The target is a bacterial Pleckstrin homology domain-containing protein from Candidatus Marsarchaeota group 1.

Target sequence: MAHTLKIEGDTLILEFKGLEQVAALKTRLEFKLKNITKVSTEPHKWIEGLRVAGAGLPGVIKEGSYVVSGKRVFFAMRHPEKCVTIEFENEEYDAIVVEVDDRQSVVEQIKSAIS

Starting antibody Fv, numbered sequentially along each chain: VH: QVQLVESGGGSVQPGRSLRLSCEASGFTSAPLASHWVRQPPGKGLEWVSSILKIDDEIAYADSVKGRFTISRDNARNSLYLQMNSLRLEDTAFYYCAKGEMPSNPPGQIEIYWGQGTLVTVSS VL: QSVLTQPPSASGTPGQRVTISCSGSSSNIGRALLYWYQQLPGTAPKLLIYRDNNRPSGVPDRFSGSRSGTSASLAISGLRSEDEADYYCAAYDFSPPKSNVFGTGTKVTVL

Predicted complex (target, then binder):
Amino acid sequence: MAHTLKIEGDTLILEFKGLEQVAALKTRLEFKLKNITKVSTEPHKWIEGLRVAGAGLPGVIKEGSYVVSGKRVFFAMRHPEKCVTIEFENEEYDAIVVEVDDRQSVVEQIKSAIS
Amino acid sequence: QVQLVESGGGSVQPGRSLRLSCEASGFTSAPLASHWVRQPPGKGLEWVSSILKIDDEIAYADSVKGRFTISRDNARNSLYLQMNSLRLEDTAFYYCAKGEMPSNPPGQIEIYWGQGTLVTVSS
Amino acid sequence: QSVLTQPPSASGTPGQRVTISCSGSSSNIGRALLYWYQQLPGTAPKLLIYRDNNRPSGVPDRFSGSRSGTSASLAISGLRSEDEADYYCAAYDFSPPKSNVFGTGTKVTVL
């Protein structure tokens, strides 16, 4: 998948490149770090909610905005075991599920940034 | 303007309890992290306990674990430290510290400290 | 509890540059962003540098920070008498029990 997740100043940035920009219908998403409420390496509840809502099979490529259990969730996921989940308050999305190269490193960077 | 005011310090005998409070004003949202930090007279800073906004994660220094309890009341903008089974080595100035990302100016971090409250444990 | 190692003292004459080292490990400085605090005599600490090298409003640009590997440095250029204080580095430590850690402190004296 051709996206990056990075921190700049007070902002968490999910940036899409190449053909993923077309699939995502976006070039980037921005979230305020202060609005993050949870960070996890366990996307199971969002994937199961997606399956219960009839939006396809878990483990297949998921790209874009979905409604899961009444919440708006953005997925950028091919391999669930490589994903981090981030939950928000006061943002366009209630959560994002994003595939990254090193899940633990992302969790640590976010927690370090809010010291 | 953000202000932090600690209270509840005093002199007590070993084995007794004290409860510290930190009243905050001027924050525009819940703090990202809230901390208790102590400093024995004439010595360096020592972290005691924290609550993070993310996951409501609480942590304690090993020296106070099981004896001290951090808590907060978001409706009152208050942070607390319940200190039980106090020991001589708990004698210190106790500071609260809170981190924020203010909206103006954007992109900055502020960490605010109170002026501290003295806890003296002596027989 | 882990601590970050700083020299106990540093000194200089007015106008000189003073540097303060801060040494840690891969579980703290190697992964976490670094903070510096200034503590004037008889006062609470004050944030001096956040996230390795950023100054809050009101901190003069003669204070600068850097971080590399498991070490960090605070530099004070154009040393002034009002810079006489204790300086502490701090970082989050990801090793259990996952705590914030402070440096041992450096007393800066202006000669």
């Amino acid at each position: 998948m051709a996206h990056t997740l990075k921190i700049e100043g007070d902002t968490l940035i999910l940036e899409f490149k190449g053909l993923e920009q077309v699939a995502a219908l976006k070039t980037r998403l921005e979230f305020k770090l202060k609005n993050i409420t949870k960070v996890s390496t366990e996307p199971h509840k969002w994937i199961e909610g997606l399956r219960v809502a009839g939006a396809g099979l878990p483990g297949v490529i998921k790209e874009g905005s979905y409604v899961v259990s009444g919440k708006r969730v953005f997925f950028a996921m091919r391999h669930p075991e490589k994903c981090v989940t981030i939950e928000f308050e006061n943002e366009e999305y209630d959560a994002i599920v994003v595939e990254v190269d090193d899940r633990q490193s992302v969790v640590e960077q976010i927690k370090s940034a809010i010291s | 303007q953000v202000q932090l005011v600690e209270s509840g310090g005093g002199s007590v005998q070993p084995g007794r309890s004290l409860r510290l409070s930190c009243e905050a004003s001027g924050f525009t949202s819940a703090p990202l992290a809230s901390h208790w930090v102590r400093q024995p007279p004439g010595k360096g800073l020592e972290w005691v306990s924290s609550i993070l906004k993310i996951d409501d994660e609480i942590a304690y220094a090993d020296s106070v674990k099981g004896r001290f309890t951090i808590s907060r009341d978001n409706a009152r903008n208050s942070l607390y430290l319940q200190m039980n089974s106090l020991r001589l080595e708990d004698t210190a100035f106790y500071y609260c510290a809170k981190g924020e990302m203010p909206s103006n100016p954007p992109g900055q971090i502020e960490i605010y400290w109170g002026q501290g409250t003295l806890v003296t444990v002596s027989s | 509890q882990s601590v970050l190692t700083q020299p106990p003292s540093a000194s200089g004459t007015p106008g000189q540059r003073v540097t303060i080292s801060c040494s840690g490990s891969s579980s703290n400085i190697g992964r976490a962003l670094l903070y510096w605090y200034q503590q004037l005599p008889g006062t609470a600490p004050k944030l001096l540098i956040y996230r390795d090298n950023n100054r809050p409003s009101g901190v003069p640009d003669r204070f600068s920070g850097s971080r590399s590997g498991t070490s960090a440095s605070l530099a004070i250029s154009g040393l002034r008498s009002e810079d006489e204080a204790d300086y502490y580095c701090a970082a989050y430590d990801f090793s259990p029990p996952k705590s914030n850690v402070f440096g041992t402190g450096t007393k800066v004296t202006v000669l």

All structures and binding effects here are computed, and only experiments could confirm them.

Round 1 makes the heavy-chain edit E57Y. Glu57, in CDR-H2, forms a salt bridge with target Lys111. Predicted affinity decreases sharply, and the starting sequence remains the working design. The variant cannot be placed reliably on the target, so its contacts are unknown. A likely cause is the lost charge pair, since tyrosine offers the lysine a bulky, neutral ring.

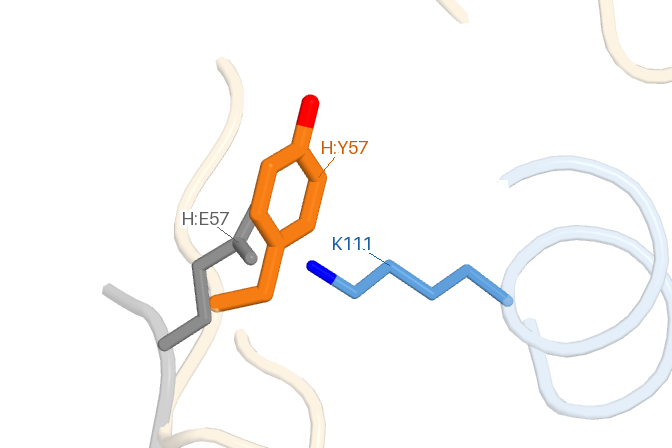
Heavy-chain E57Y near target Lys111, with the old side chain in gray, the new one in orange and target residues in blue. Here and below, any dashes link polar atoms that lie close in one sampled model; the text follows the consensus of the predictions, so the two can differ.

Round 2 tries heavy-chain D55Q in the same loop. Asp55 makes a backbone-to-backbone hydrogen bond with target Thr37 and a salt bridge with target Lys111. The variant is expected to be a weaker binder and is dropped. Its binding mode is uncertain. Glutamine has the same backbone atoms, so the inference is that aspartate's charge or short reach matters too.

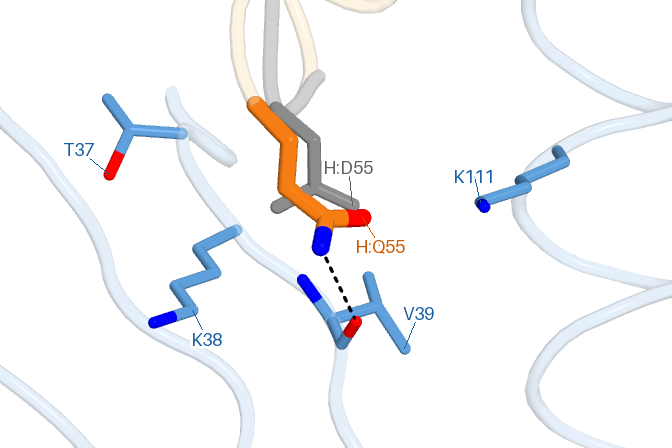
Heavy-chain D55Q with target Thr37, Lys38, Val39 and Lys111.

Round 3 combines heavy-chain G107Y + light-chain R51T. Gly107, in CDR-H3, only grazes target Asp10, while Arg51, in CDR-L2, hydrogen-bonds to the backbone of target Gly9 and Ala113. The pair scores far below the working design, with no dependable model of the complex. Threonine may be too short to replace arginine's bonds, and tyrosine may crowd the loop, but the two effects cannot be separated.

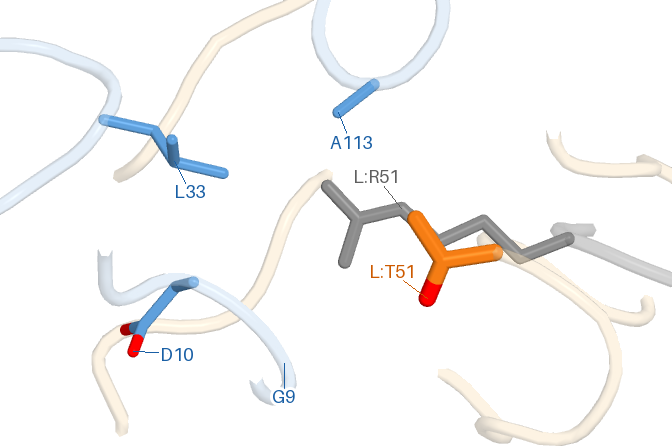
Light-chain R51T with target Gly9, Asp10, Leu33 and Ala113.

Round 4 turns to CDR-H1 with heavy-chain L32F. Leu32 rests against target Lys34 and Ile114. Predicted affinity is essentially unchanged, and leucine stays. Phe32 lies against target Ile114 and Ser115, while heavy-chain Met101 picks up Lys34 and light-chain Leu33 settles against target Ser112. The site seems to accept a larger hydrophobic group by redistributing contacts.

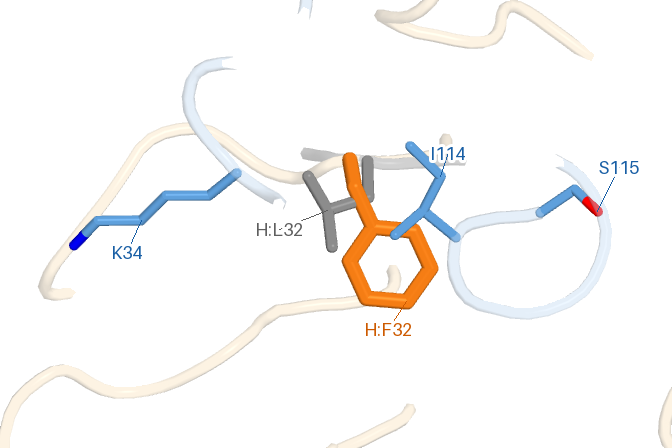
Heavy-chain L32F with target Lys34, Ile114 and Ser115.

Round 5 tests heavy-chain I54D. Ile54, in CDR-H2, nestles among target Ile36, Lys38, Val39 and Ile114. The variant is expected to be a much weaker binder and is discarded. No trustworthy bound arrangement emerges. The edit probably sacrifices a close nonpolar fit, and burying a carboxylate among these side chains would mean stripping away its water with little in return.

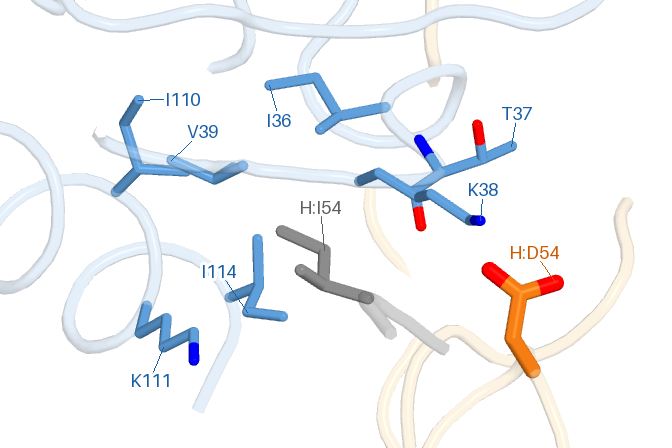
Heavy-chain I54D, overlaid on the earlier design's pose, with target residues including Ile36, Lys38, Val39 and Ile114.

Round 6 makes heavy-chain A30E + A33S, both in CDR-H1. Ala30 has no consistent contact with the target, and Ala33 just brushes target Ile114 and Ser115. Predicted affinity increases, and this becomes the working design. Ser33 keeps the same faint contacts, Glu30 sits near the like charge of target Glu89, and heavy-chain Met101 loses its contact with Ile114. These contacts do not explain the gain, and neither edit can be credited alone.

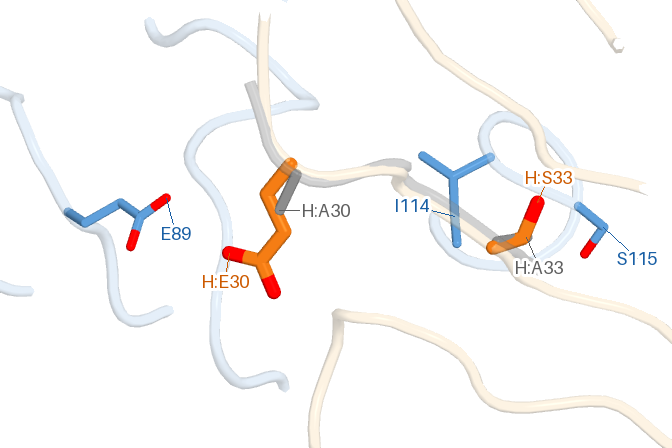
Heavy-chain A30E + A33S with target Glu89, Ile114 and Ser115.

Round 7 pairs heavy-chain K53Q + S103G. Lys53, in CDR-H2, hydrogen-bonds to the backbone of target Lys34 and forms a salt bridge with target Glu89. Ser103, in CDR-H3, now makes only slight contact with Lys34. The variant scores well below the working design, and its position on the target is unresolved. Losing the salt bridge is a plausible cause, especially with heavy-chain Glu30 also near Glu89, though glycine could also loosen CDR-H3.

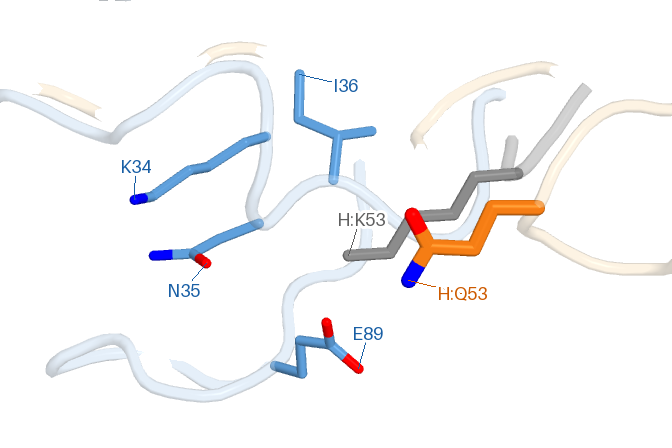
Heavy-chain K53Q, overlaid on the earlier design's pose, with target Lys34, Asn35, Ile36 and Glu89.

Round 8 tries heavy-chain D55W. In the current working design, Asp55 keeps its backbone bond with target Thr37, lies against Lys38 and hydrogen-bonds to the backbone of Val39. Predicted affinity decreases steeply, so aspartate stays. There is no reliable structure to inspect, but a large, neutral indole is probably a poor substitute for a small polar group so close to the target strand.

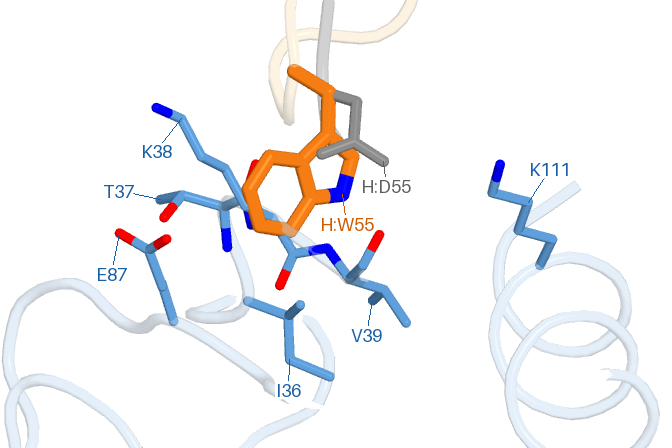
Heavy-chain D55W, overlaid on the earlier design's pose, with target residues including Thr37, Lys38, Val39 and Lys111.

Round 9 combines heavy-chain S33Q + light-chain A32T. Ser33 lightly touches target Ile114 and Ser115, and Ala32, in CDR-L1, skims target Ser112. The pair scores about level with the working design and is not kept. Gln33 hydrogen-bonds to the backbone of Ile114 and Ser115 and leans on Ser115, which light-chain Tyr35 now also contacts. Thr32 remains peripheral. New hydrogen bonds may do little more than replace those made with water.

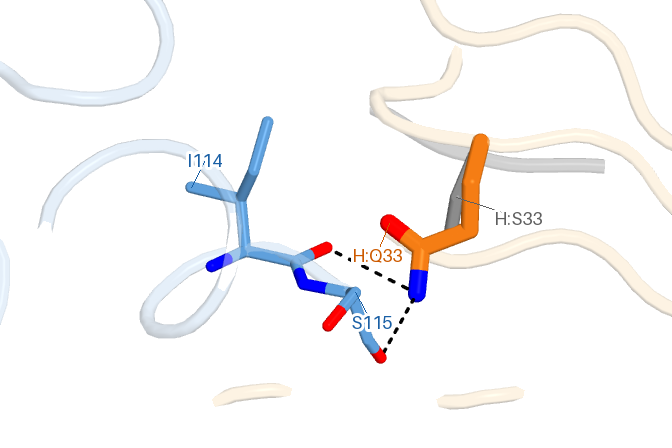
Heavy-chain S33Q with target Ile114 and Ser115.

Round 10 makes heavy-chain D55M, at the aspartate that runs alongside target Thr37, Lys38 and Val39. The variant is expected to be a far weaker binder and is set aside. Its docking is uncertain. Methionine is slimmer and more flexible than tryptophan, which suggests that avoiding a bulky ring is not enough. Like glutamine and tryptophan, it lacks the short reach and the carboxylate of aspartate.

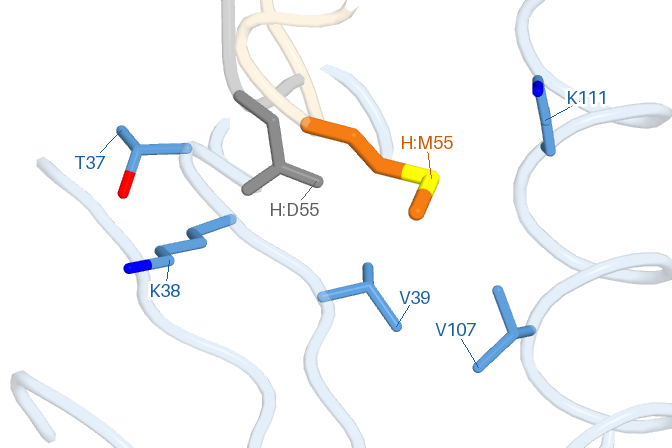
Heavy-chain D55M with target Thr37, Lys38, Val39, Val107 and Lys111.

Round 11 joins heavy-chain D55S + light-chain F94L. Asp55 contacts target Thr37, Lys38 and Val39, and Phe94, in CDR-L3, sits against target Glu108. Predicted affinity decreases greatly, and neither edit is kept. The model settles on no clear complex. Serine is small but uncharged, so the result fits a need for the carboxylate, although losing the aromatic ring at light-chain position 94 could account for some or all of the drop.

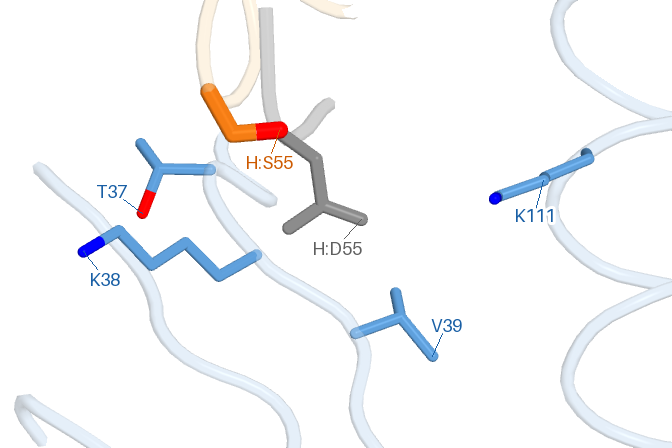
Heavy-chain D55S, overlaid on the earlier design's pose, with target Thr37, Lys38, Val39 and Lys111.

Round 12 tests heavy-chain G99S. Gly99, at the start of CDR-H3, makes no regular contact with the target. The variant scores above the working design and replaces it. Ser99 makes only a light contact with target Ile114, so direct contact explains little. Serine may restrict the loop's flexibility while placing a small hydroxyl group near the end of the target helix.

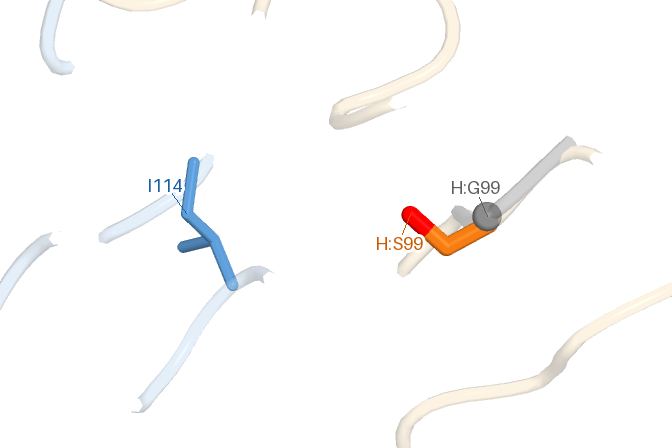
Heavy-chain G99S beside target Ile114.

Round 13 makes light-chain L33T in CDR-L1. Leu33 hydrogen-bonds through its backbone to target Ser112 and lies against Ser112 and Ala113. Predicted affinity holds about steady, and leucine is retained. Thr33 has no persistent contact, and light-chain Arg51 no longer rests on Ala113. In the heavy chain, however, Ser33 and Leu52 gain contact with target Ser115, and Ile54 with target Lys111. These shifts may offset the losses.

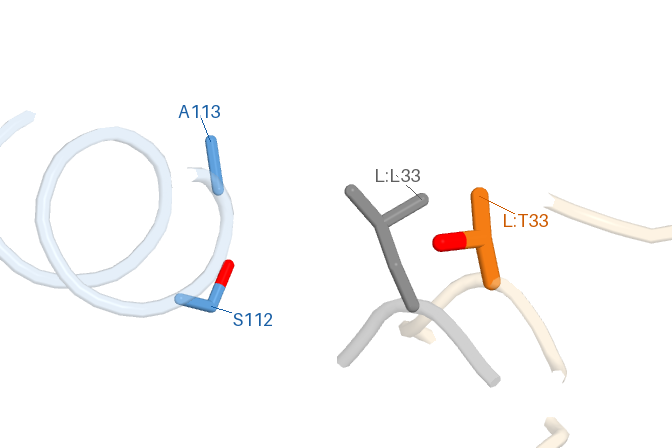
Light-chain L33T with target Ser112 and Ala113.

Round 14 tries light-chain K98V. Lys98, in CDR-L3, has no lasting contact with the target. The variant is expected to be a stronger binder and becomes the working design. Val98 makes no steady contact either, but light-chain Tyr35 gains a hydrogen bond to the backbone of target Ala113 and a contact with Ser115, and light-chain Tyr92 meets target Lys111. Heavy-chain Ser33 loses a hydrogen bond to the backbone of target Ile114. The benefit appears indirect, perhaps through a change in how the light-chain loops sit.

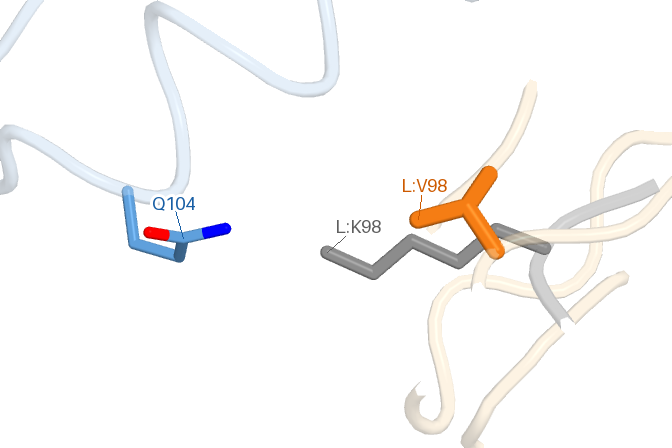
Light-chain K98V with target Gln104.

Round 15 makes heavy-chain L32R, at the leucine that contacts target Lys34 and Ile114. The variant scores far below the working design and is dropped. Arg32 keeps those contacts and hydrogen-bonds to the backbone of target Lys34 and Ile36, and heavy-chain Met101 and Ser103 also engage Lys34. But heavy-chain Lys53 loses its bond to the Lys34 backbone, Ser99 loses one it had formed to the Ile114 backbone, and Met101 leaves Ile114. Since phenylalanine was tolerated, the likely problem is a charged group that displaces its neighbors at a site suited to nonpolar side chains.

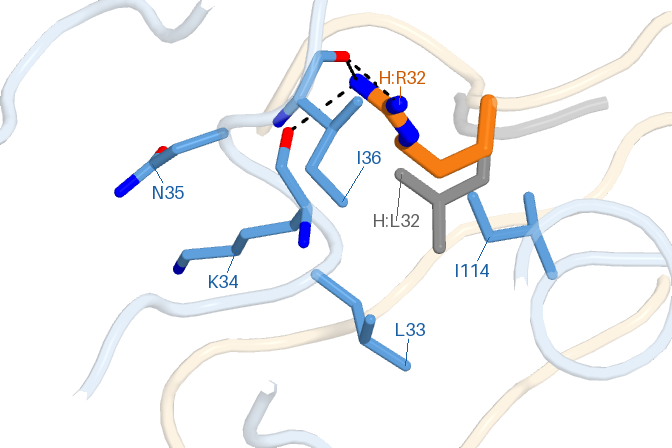
Heavy-chain L32R with target Leu33, Lys34, Asn35, Ile36 and Ile114.

Round 16 tests heavy-chain I54L. Ile54 still fits among target Ile36, Lys38, Val39 and Ile114. Predicted affinity decreases sharply, and isoleucine stays. Leu54 touches target Lys38, Val39 and Lys111 but no longer Ile36 or Ile114. Heavy-chain Ser99 and Ile109 also lose their hold on Ile114, and light-chain Tyr35 loses its bond to target Ala113. Leucine has the same size but branches farther from the backbone, so this site appears to select for shape as well as hydrophobicity.

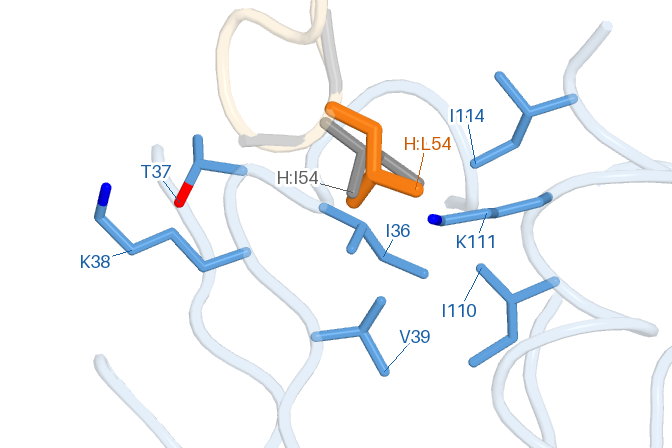
Heavy-chain I54L with target residues including Ile36, Lys38, Val39, Lys111 and Ile114.

The best design overall comes from round 14 and carries heavy-chain A30E + A33S + G99S and light-chain K98V. It is expected to be a much stronger binder than the starting design, and its interface is modelled with confidence.

Final sequence: VH: QVQLVESGGGSVQPGRSLRLSCEASGFTSEPLSSHWVRQPPGKGLEWVSSILKIDDEIAYADSVKGRFTISRDNARNSLYLQMNSLRLEDTAFYYCAKSEMPSNPPGQIEIYWGQGTLVTVSS VL: QSVLTQPPSASGTPGQRVTISCSGSSSNIGRALLYWYQQLPGTAPKLLIYRDNNRPSGVPDRFSGSRSGTSASLAISGLRSEDEADYYCAAYDFSPPVSNVFGTGTKVTVL

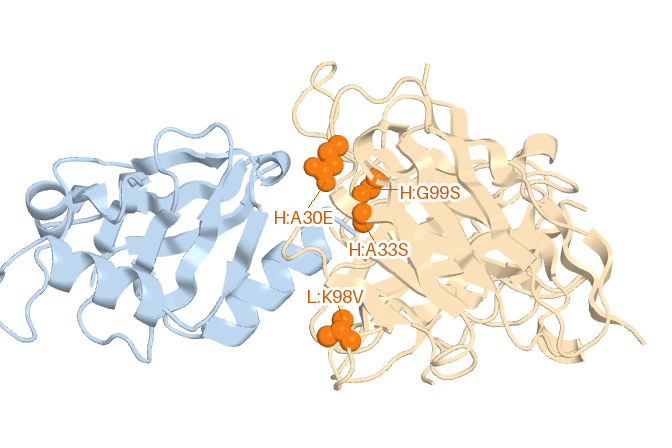
The final complex, with the target in pale blue, the binder in pale orange and the side chains that differ from the start as orange spheres.

For this target, the predictions favor a binder that grips both the strand from Thr37 to Val39 and the helix from Glu108 to Ile114. Heavy-chain CDR-H2 is especially sensitive, with isoleucine preferred at position 54 for the nonpolar patch, aspartate at 55 beside the strand and glutamate at 57 opposite target Lys111. Heavy-chain position 32 suits a hydrophobic residue, either leucine or phenylalanine. Heavy-chain Lys53, facing target Glu89, and light-chain Arg51 and Phe94 also look worth keeping, though each was changed only alongside another edit.

The predicted gains come from positions that originally had little or no contact: serine at heavy-chain 99, valine at light-chain 98, and glutamate with serine at heavy-chain 30 and 33. The predictions argue against removing the acidic groups of CDR-H2, putting charge into the hydrophobic sites, or assuming that leucine can stand in for isoleucine. They also give little reason to add hydrogen bonds at the expense of existing ones.